A minibinder on cytokinin riboside 5'-monophosphate phosphoribohydrolase

The binder covers a surface where one of the target's helices runs beside several loops, mixing hydrophobic side chains, charged groups and exposed backbone. The target is cytokinin riboside 5'-monophosphate phosphoribohydrolase from the Bacteroidota/Chlorobiota group, and the 64-residue binder meets it with two helices. Every structure here is computed, and every binding outcome is inferred from those structures rather than measured.

Target sequence: MNICVYCGSSPGKNNVIIDQAKAFGRSLAEKNHNLIYGGSSLGIMGAIADAVMVNGGEVIGVIPENLFSKEVAHRGITRLITVKDMHQRKSHMAELADAFVAYPGGFGTMEELFEIITWNQIGILNKPVTIMNIDGYYDPLIEMIDHAVETGFIKPANRKIVQVAETINQCFEFCEQA

Starting binder: SLRELLEEAKEDAAEEYYGYKAEAYKAKQAPDEEGAEEKFKYYFEKSVEAMAVFRKVRKLLKAQ

Each design mutates the template, meaning the best binder so far, and is compared with it. The starting binder is the first template.

1. Q: Is predicted binding gained or reduced with Y18K and F54L? A: Greatly reduced. In the template, binder Tyr18 on the first helix lies against target Asp50 and Val54, and binder Phe54 on the second also touches Val54. The mutant has no reliable placement on the target. Losing both rings probably uncovers that valine, though neither mutation is tested alone.

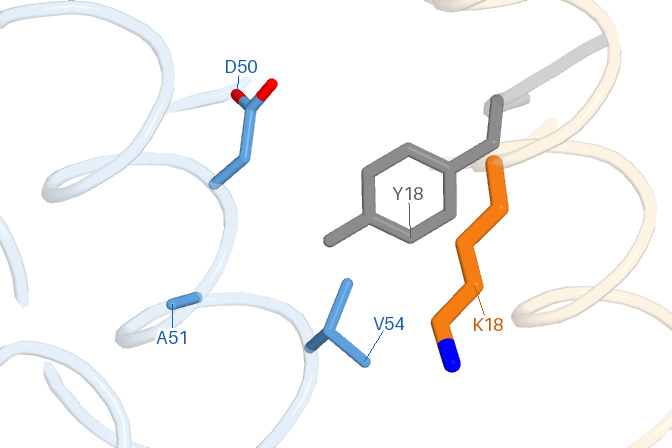
Y18K near target Asp50, Ala51 and Val54, with the old side chain gray, the new one orange and target residues blue, as in every close-up. Each close-up shows one of several predicted models, with close polar atoms joined by dashes; the description keeps to bonds found in a majority of the models.

2. Q: What's the verdict on Y17P with K21R? A: Unfavourable, with far weaker predicted binding. Binder Tyr17 hydrogen-bonds to target Asp50 and His74, while binder Lys21 forms a salt bridge with Asp50 and a hydrogen bond to the target's Ser41 backbone. No dependable complex emerges. Arginine keeps the charge, but proline lacks the hydroxyl and tends to break helices, making it the likelier culprit.

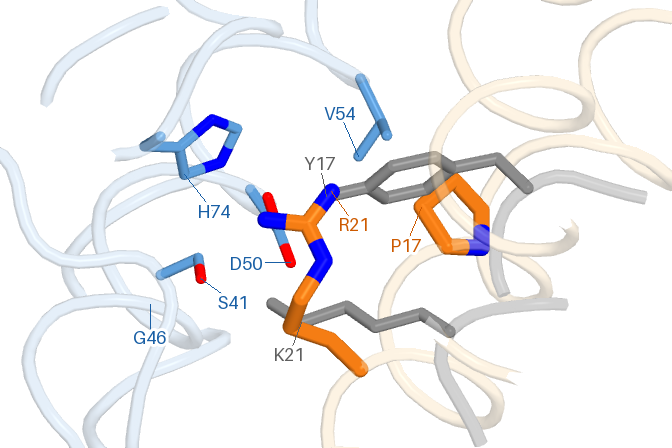
K21R and Y17P near target Ser41, Asp50 and His74.

3. Q: After Y25L and K28Y, how well is this binder expected to bind? A: Better than before. On the first helix, Tyr25 rests on target Leu42, which the new leucine only grazes. Tyr28 keeps the lysine's contacts with target Leu42 and Val72 and adds a hydrogen bond to the target's Lys70 backbone. A ring with a polar tip plausibly suits this hydrophobic patch edged with backbone, although the gain belongs to the pair. This design becomes the template.

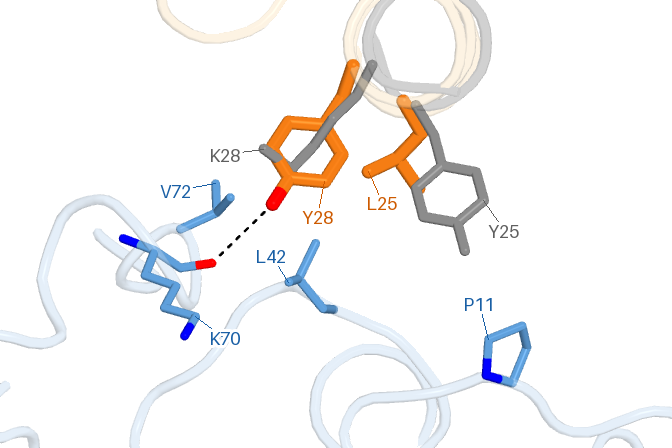
K28Y and Y25L near target Leu42, Lys70 and Val72.

4. Q: Tell me if Y17N with E45D compromises predicted binding. A: Yes, severely. The template's Tyr17 bonds to target Asp50 and His74, and its Glu45, on the second helix, forms a salt bridge with target Arg75. Both replacements are polar but shorter, so they may fail to reach these partners. The mutant's position is too uncertain to check.

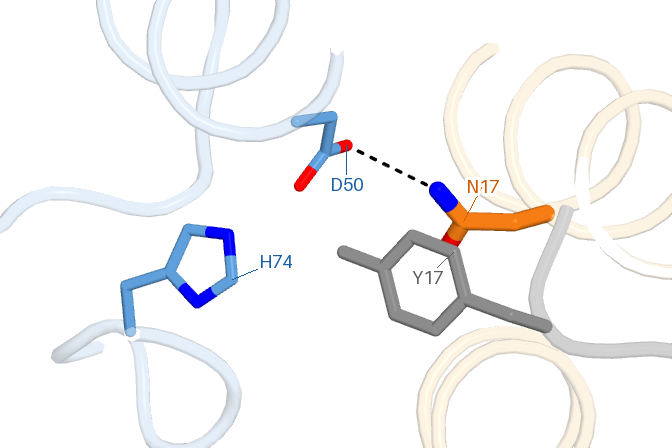
Y17N near target Asp50 and His74.

5. Q: Assuming the R58Q variant were built, would it be expected to beat the template at binding? A: Probably not; it would fall short. Binder Arg58, late in the second helix, lies against target Gly56 and hydrogen-bonds to its backbone. Glutamine loses that bond and only brushes target Met53 and Gly56. The smaller side chain seems to cover this loop too thinly.

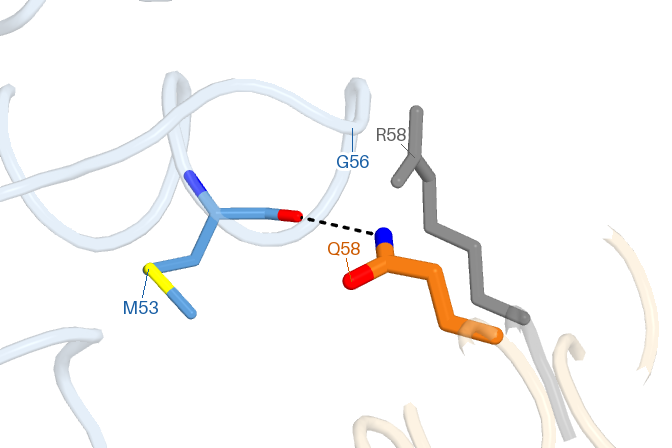
R58Q near target Met53 and Gly56.

6. Q: Is predicted binding gained or reduced with L25I and Y28S? A: Sharply reduced. Binder Leu25 makes little contact, whereas Tyr28 covers target Leu42 and Val72 and bonds to the Lys70 backbone. The mutant finds no convincing fit. Serine is probably too small to replace the ring, though isoleucine, less favourable in helices than leucine, may contribute.

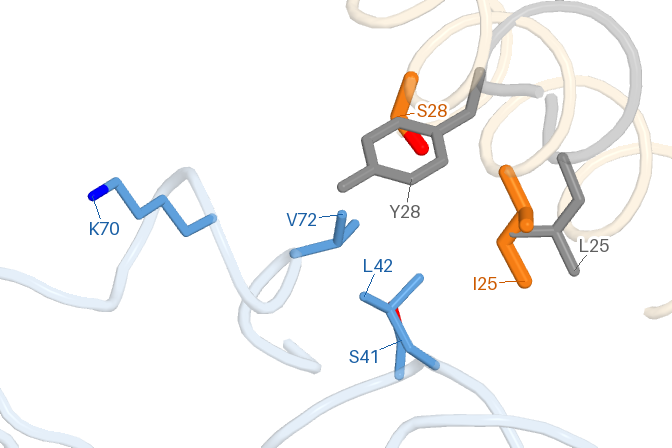
Y28S and L25I near target Leu42, Lys70 and Val72.

7. Q: What's the verdict on R55K? A: Neutral. Predicted binding is about the same. Binder Arg55 on the second helix leans on target Met53 and hydrogen-bonds to the target's Ile77 backbone. Lysine keeps both contacts and adds a backbone bond to target Gly76. Either long, positive side chain apparently serves, and the template keeps arginine.

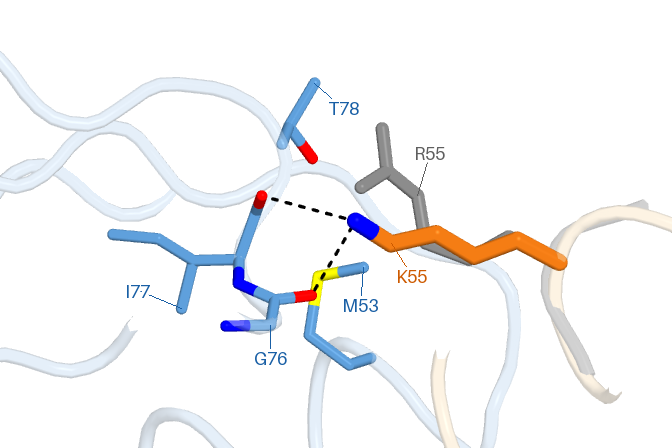
R55K near target Met53, Gly76 and Ile77.

8. Q: After Y18D and R58K, how well is this binder expected to bind? A: Far less well than before. The template's Tyr18 covers target Asp50 and Val54, and its Arg58 bonds to the target's Gly56 backbone. The mutant has no trustworthy placement. Aspartate removes a ring and puts negative charge near Asp50, a plausible cause, but the lysine's share is unknown.

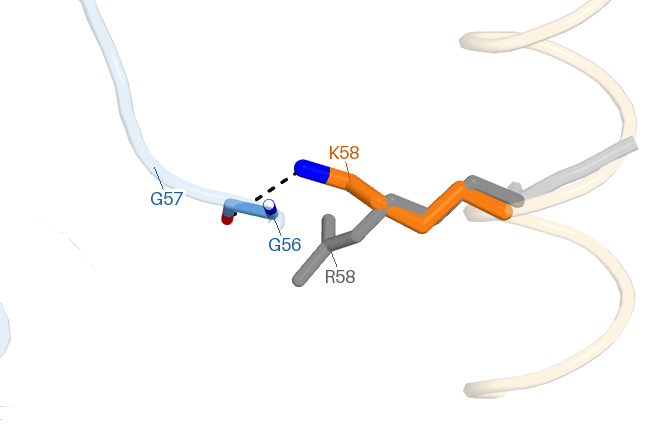
R58K near target Gly56 and Gly57.

9. Q: Tell me if F40A with R55T compromises predicted binding. A: Yes, it is compromised. Binder Phe40 on the second helix touches target Val72, while alanine makes no lasting contact. Thr55 loses the arginine's bond to the target's Ile77 backbone and scarcely reaches Met53. Both shortened side chains give up contacts, so either could explain the decline.

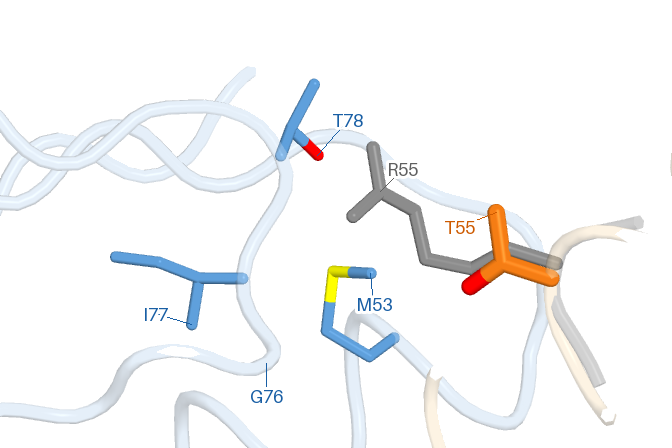
R55T near target Met53, Gly76 and Ile77.

10. Q: Assuming the E45H variant were built, would it be expected to beat the template? A: Probably not; it would fall far short. Binder Glu45 pairs with target Arg75, but histidine holds no stable target contact. Binder Val48 also loses its packing against Arg75. This single mutation suggests that the negative charge both attracts the arginine and holds it where its neighbours can pack.

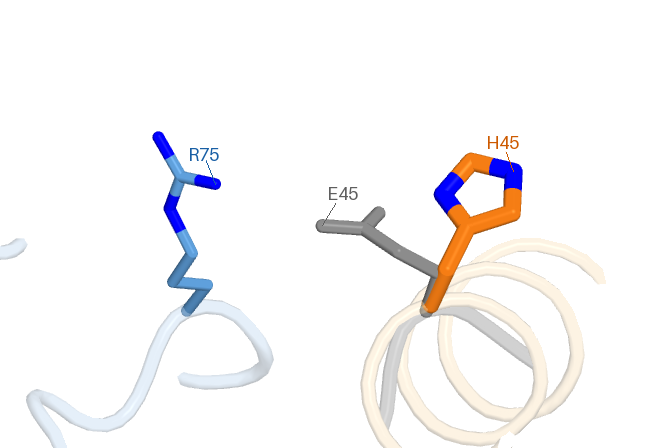
E45H near target Arg75.

11. Q: Is predicted binding gained or reduced with F44V and R55S? A: Heavily reduced. In the template, Phe44 on the second helix lies against target Val72 and Arg75, and Arg55 reaches target Met53 and the Ile77 backbone. The mutant cannot be placed with confidence. Shrinking both side chains probably leaves gaps at two parts of the interface.

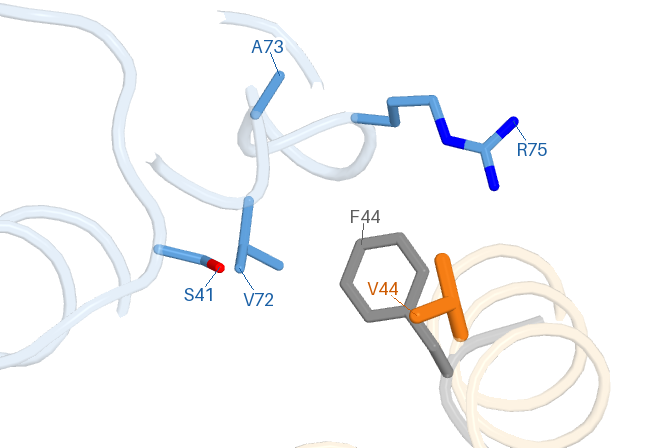
F44V near target Val72, Ala73 and Arg75.

12. Q: What's the verdict on F44M with M51R? A: Unfavourable, with much weaker predicted binding. Binder Phe44 covers target Val72 and Arg75, while binder Met51, two turns along, nestles against target Met53 and Gly76. No reliable complex results. Methionine lacks the ring's flat face, and arginine brings charge into a largely nonpolar contact; either may be responsible.

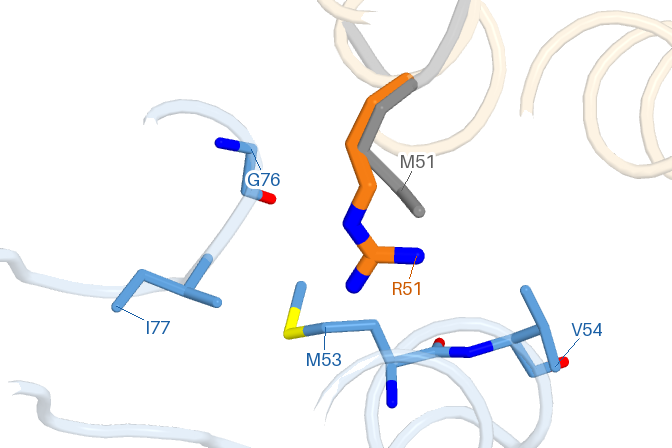
M51R near target Met53 and Gly76, with the variant laid onto the earlier design's pose.

13. Q: After K21E and F44I, how well is this binder expected to bind? A: Much less well than before. The template's Lys21 links target Ser41 and Asp50, and its Phe44 rests on target Val72 and Arg75. The mutant's placement is unresolved. Glutamate would turn attraction to Asp50 into repulsion, while isoleucine may cover the loop less fully than a ring.

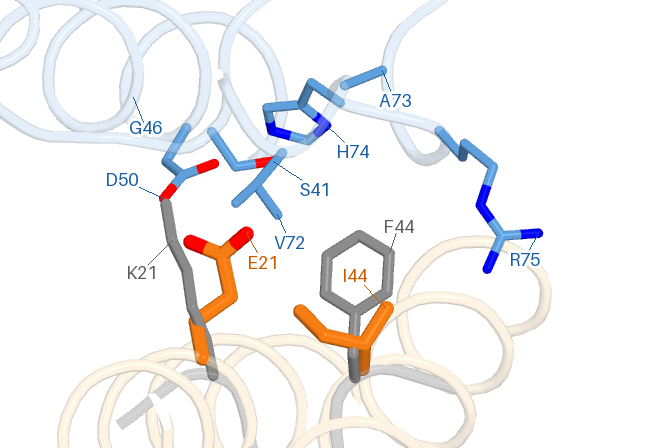
K21E and F44I near target Ser41, Asp50, Val72 and Arg75, with the variant laid onto the earlier design's pose.

14. Q: Tell me if K21A with E45D compromises predicted binding. A: Yes, badly. Binder Lys21 and Glu45 form salt bridges with target Asp50 and Arg75, respectively. Alanine cannot make the first, and aspartate may be too short for the second. With no dependable model of this complex, the two effects cannot be separated.

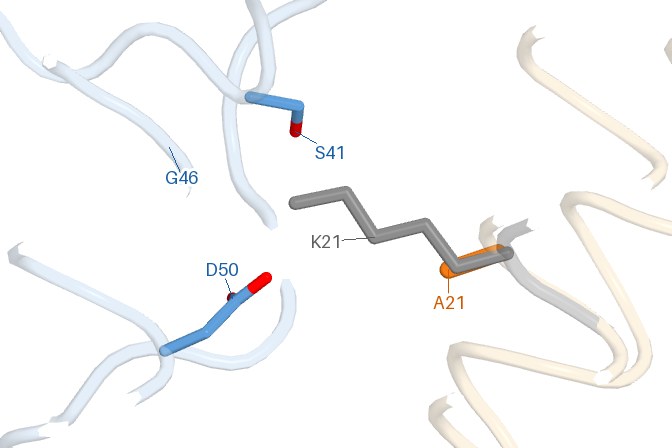
K21A near target Ser41 and Asp50, with the variant laid onto the earlier design's pose.

15. Q: Assuming the variant with Q29N and F44Y were built, would it be expected to beat the template? A: Most likely, yes. Binder position 29 makes no persistent target contact as either residue. Tyr44 preserves the phenylalanine's packing on target Val72 and Arg75 and gains a hydrogen bond to the target's Ala73 backbone. The added hydroxyl is the likelier source of the gain, though it is not tested alone. Both mutations enter the template.

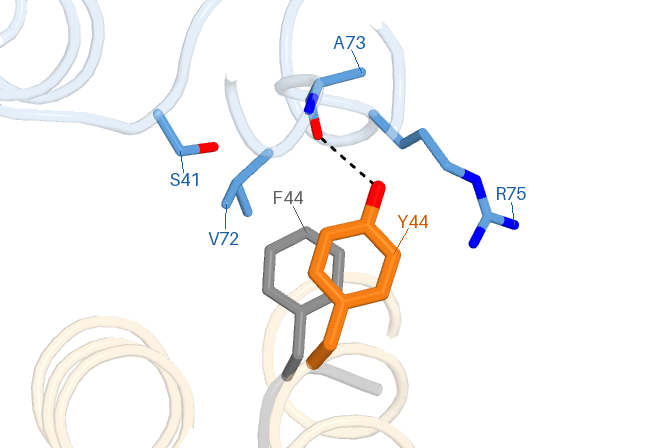
F44Y near target Val72, Ala73 and Arg75.

16. Q: Is predicted binding gained or reduced with M51W? A: Greatly reduced. Binder Met51 fits against target Met53 and Gly76, and with tryptophan the binder has no convincing placement. The space probably suits a slim, flexible side chain better than a rigid double ring, which also fits the result with arginine in design 12.

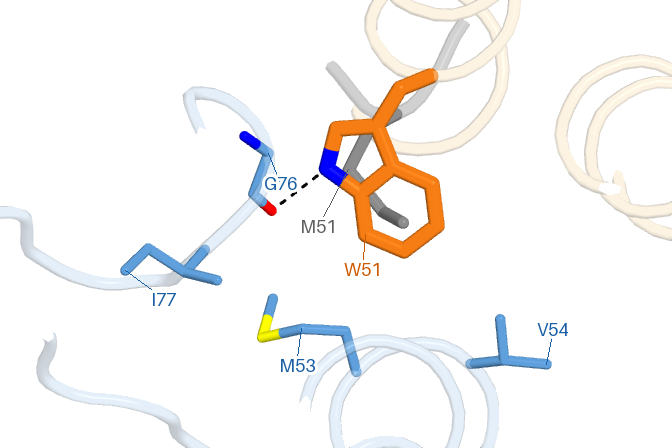
M51W near target Met53, Val54 and Gly76.

17. Q: What's the verdict on L25H with E45K? A: Unfavourable, with far weaker predicted binding. Where binder Leu25 only grazes target Leu42, histidine packs against Ser41 and Leu42 and hydrogen-bonds to Ser41. Binder Lys45, however, loses the salt bridge to target Arg75 and has no lasting contact. Given design 10, this charge reversal probably outweighs anything the histidine adds.

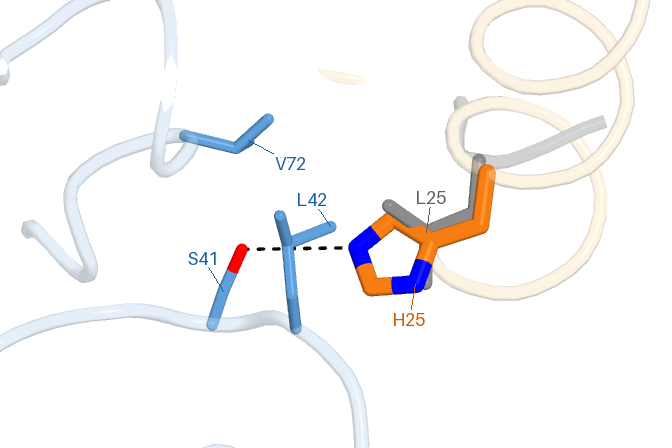
L25H near target Ser41, Leu42 and Val72.

18. Q: After R58Y, how well is this binder expected to bind? A: Better than before. Binder Arg58 bonds to the target's Gly56 backbone; tyrosine bonds to the Asn55 backbone instead and lies across both residues. Binder Arg55 also trades its bond to target Ile77 for backbone bonds to Met53 and Gly57 and a salt bridge with target Glu58. Broader coverage and this rearrangement may both help. This design becomes the template.

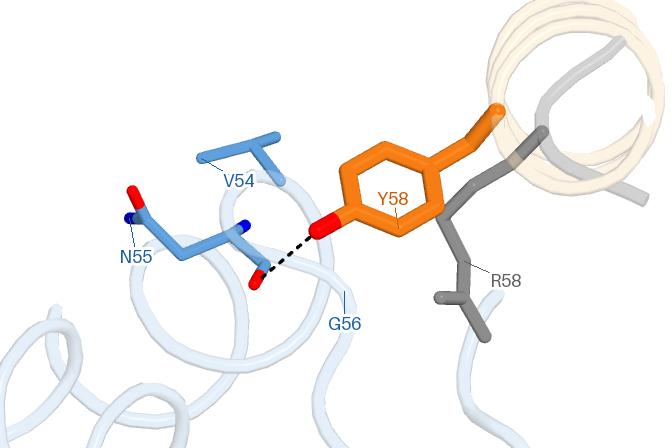
R58Y near target Val54, Asn55 and Gly56.

Design 18 is the best overall, carrying Y25L, K28Y, Q29N, F44Y and R58Y. Its interface is modelled with confidence, and its predicted binding is far better than the starting binder's.

Final binder: SLRELLEEAKEDAAEEYYGYKAEALKAYNAPDEEGAEEKFKYYYEKSVEAMAVFRKVYKLLKAQ

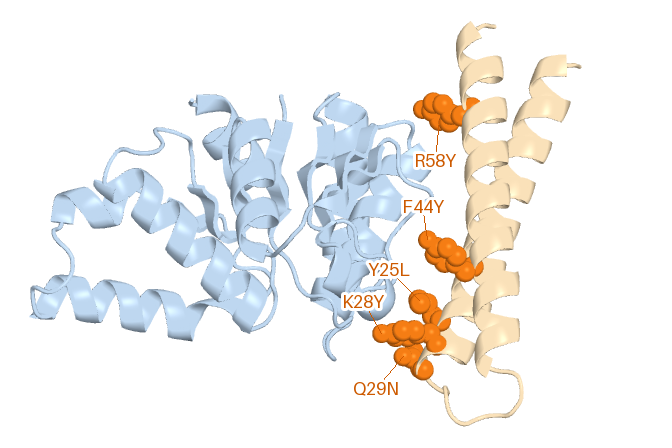
The final complex, with the target pale blue, the binder pale orange and side chains that differ from the start as orange spheres.

On the binder's first helix, the predictions favour Tyr17 and positive Lys21 at target Asp50, with Tyr18 joining the second helix's Phe54 over target Val54. These preferences rest on paired mutations. Tyrosines at binder positions 28, 44 and 58 share a useful pattern: the ring covers target surface while a hydrogen bond reaches exposed backbone.

Along the second helix, the predictions favour Glu45 opposite target Arg75, flexible Met51 against target Met53 and Gly76, and a long, positive side chain at position 55. Binder Phe40 and Val48 add hydrophobic contacts with target Val72 and Arg75, respectively. They disfavour losing the negative charge at binder position 45, adding bulk at 51 and placing glutamine at 58. Designs that put acids near target Asp50, proline in the first helix or small side chains in place of contacting rings are also predicted to bind less well.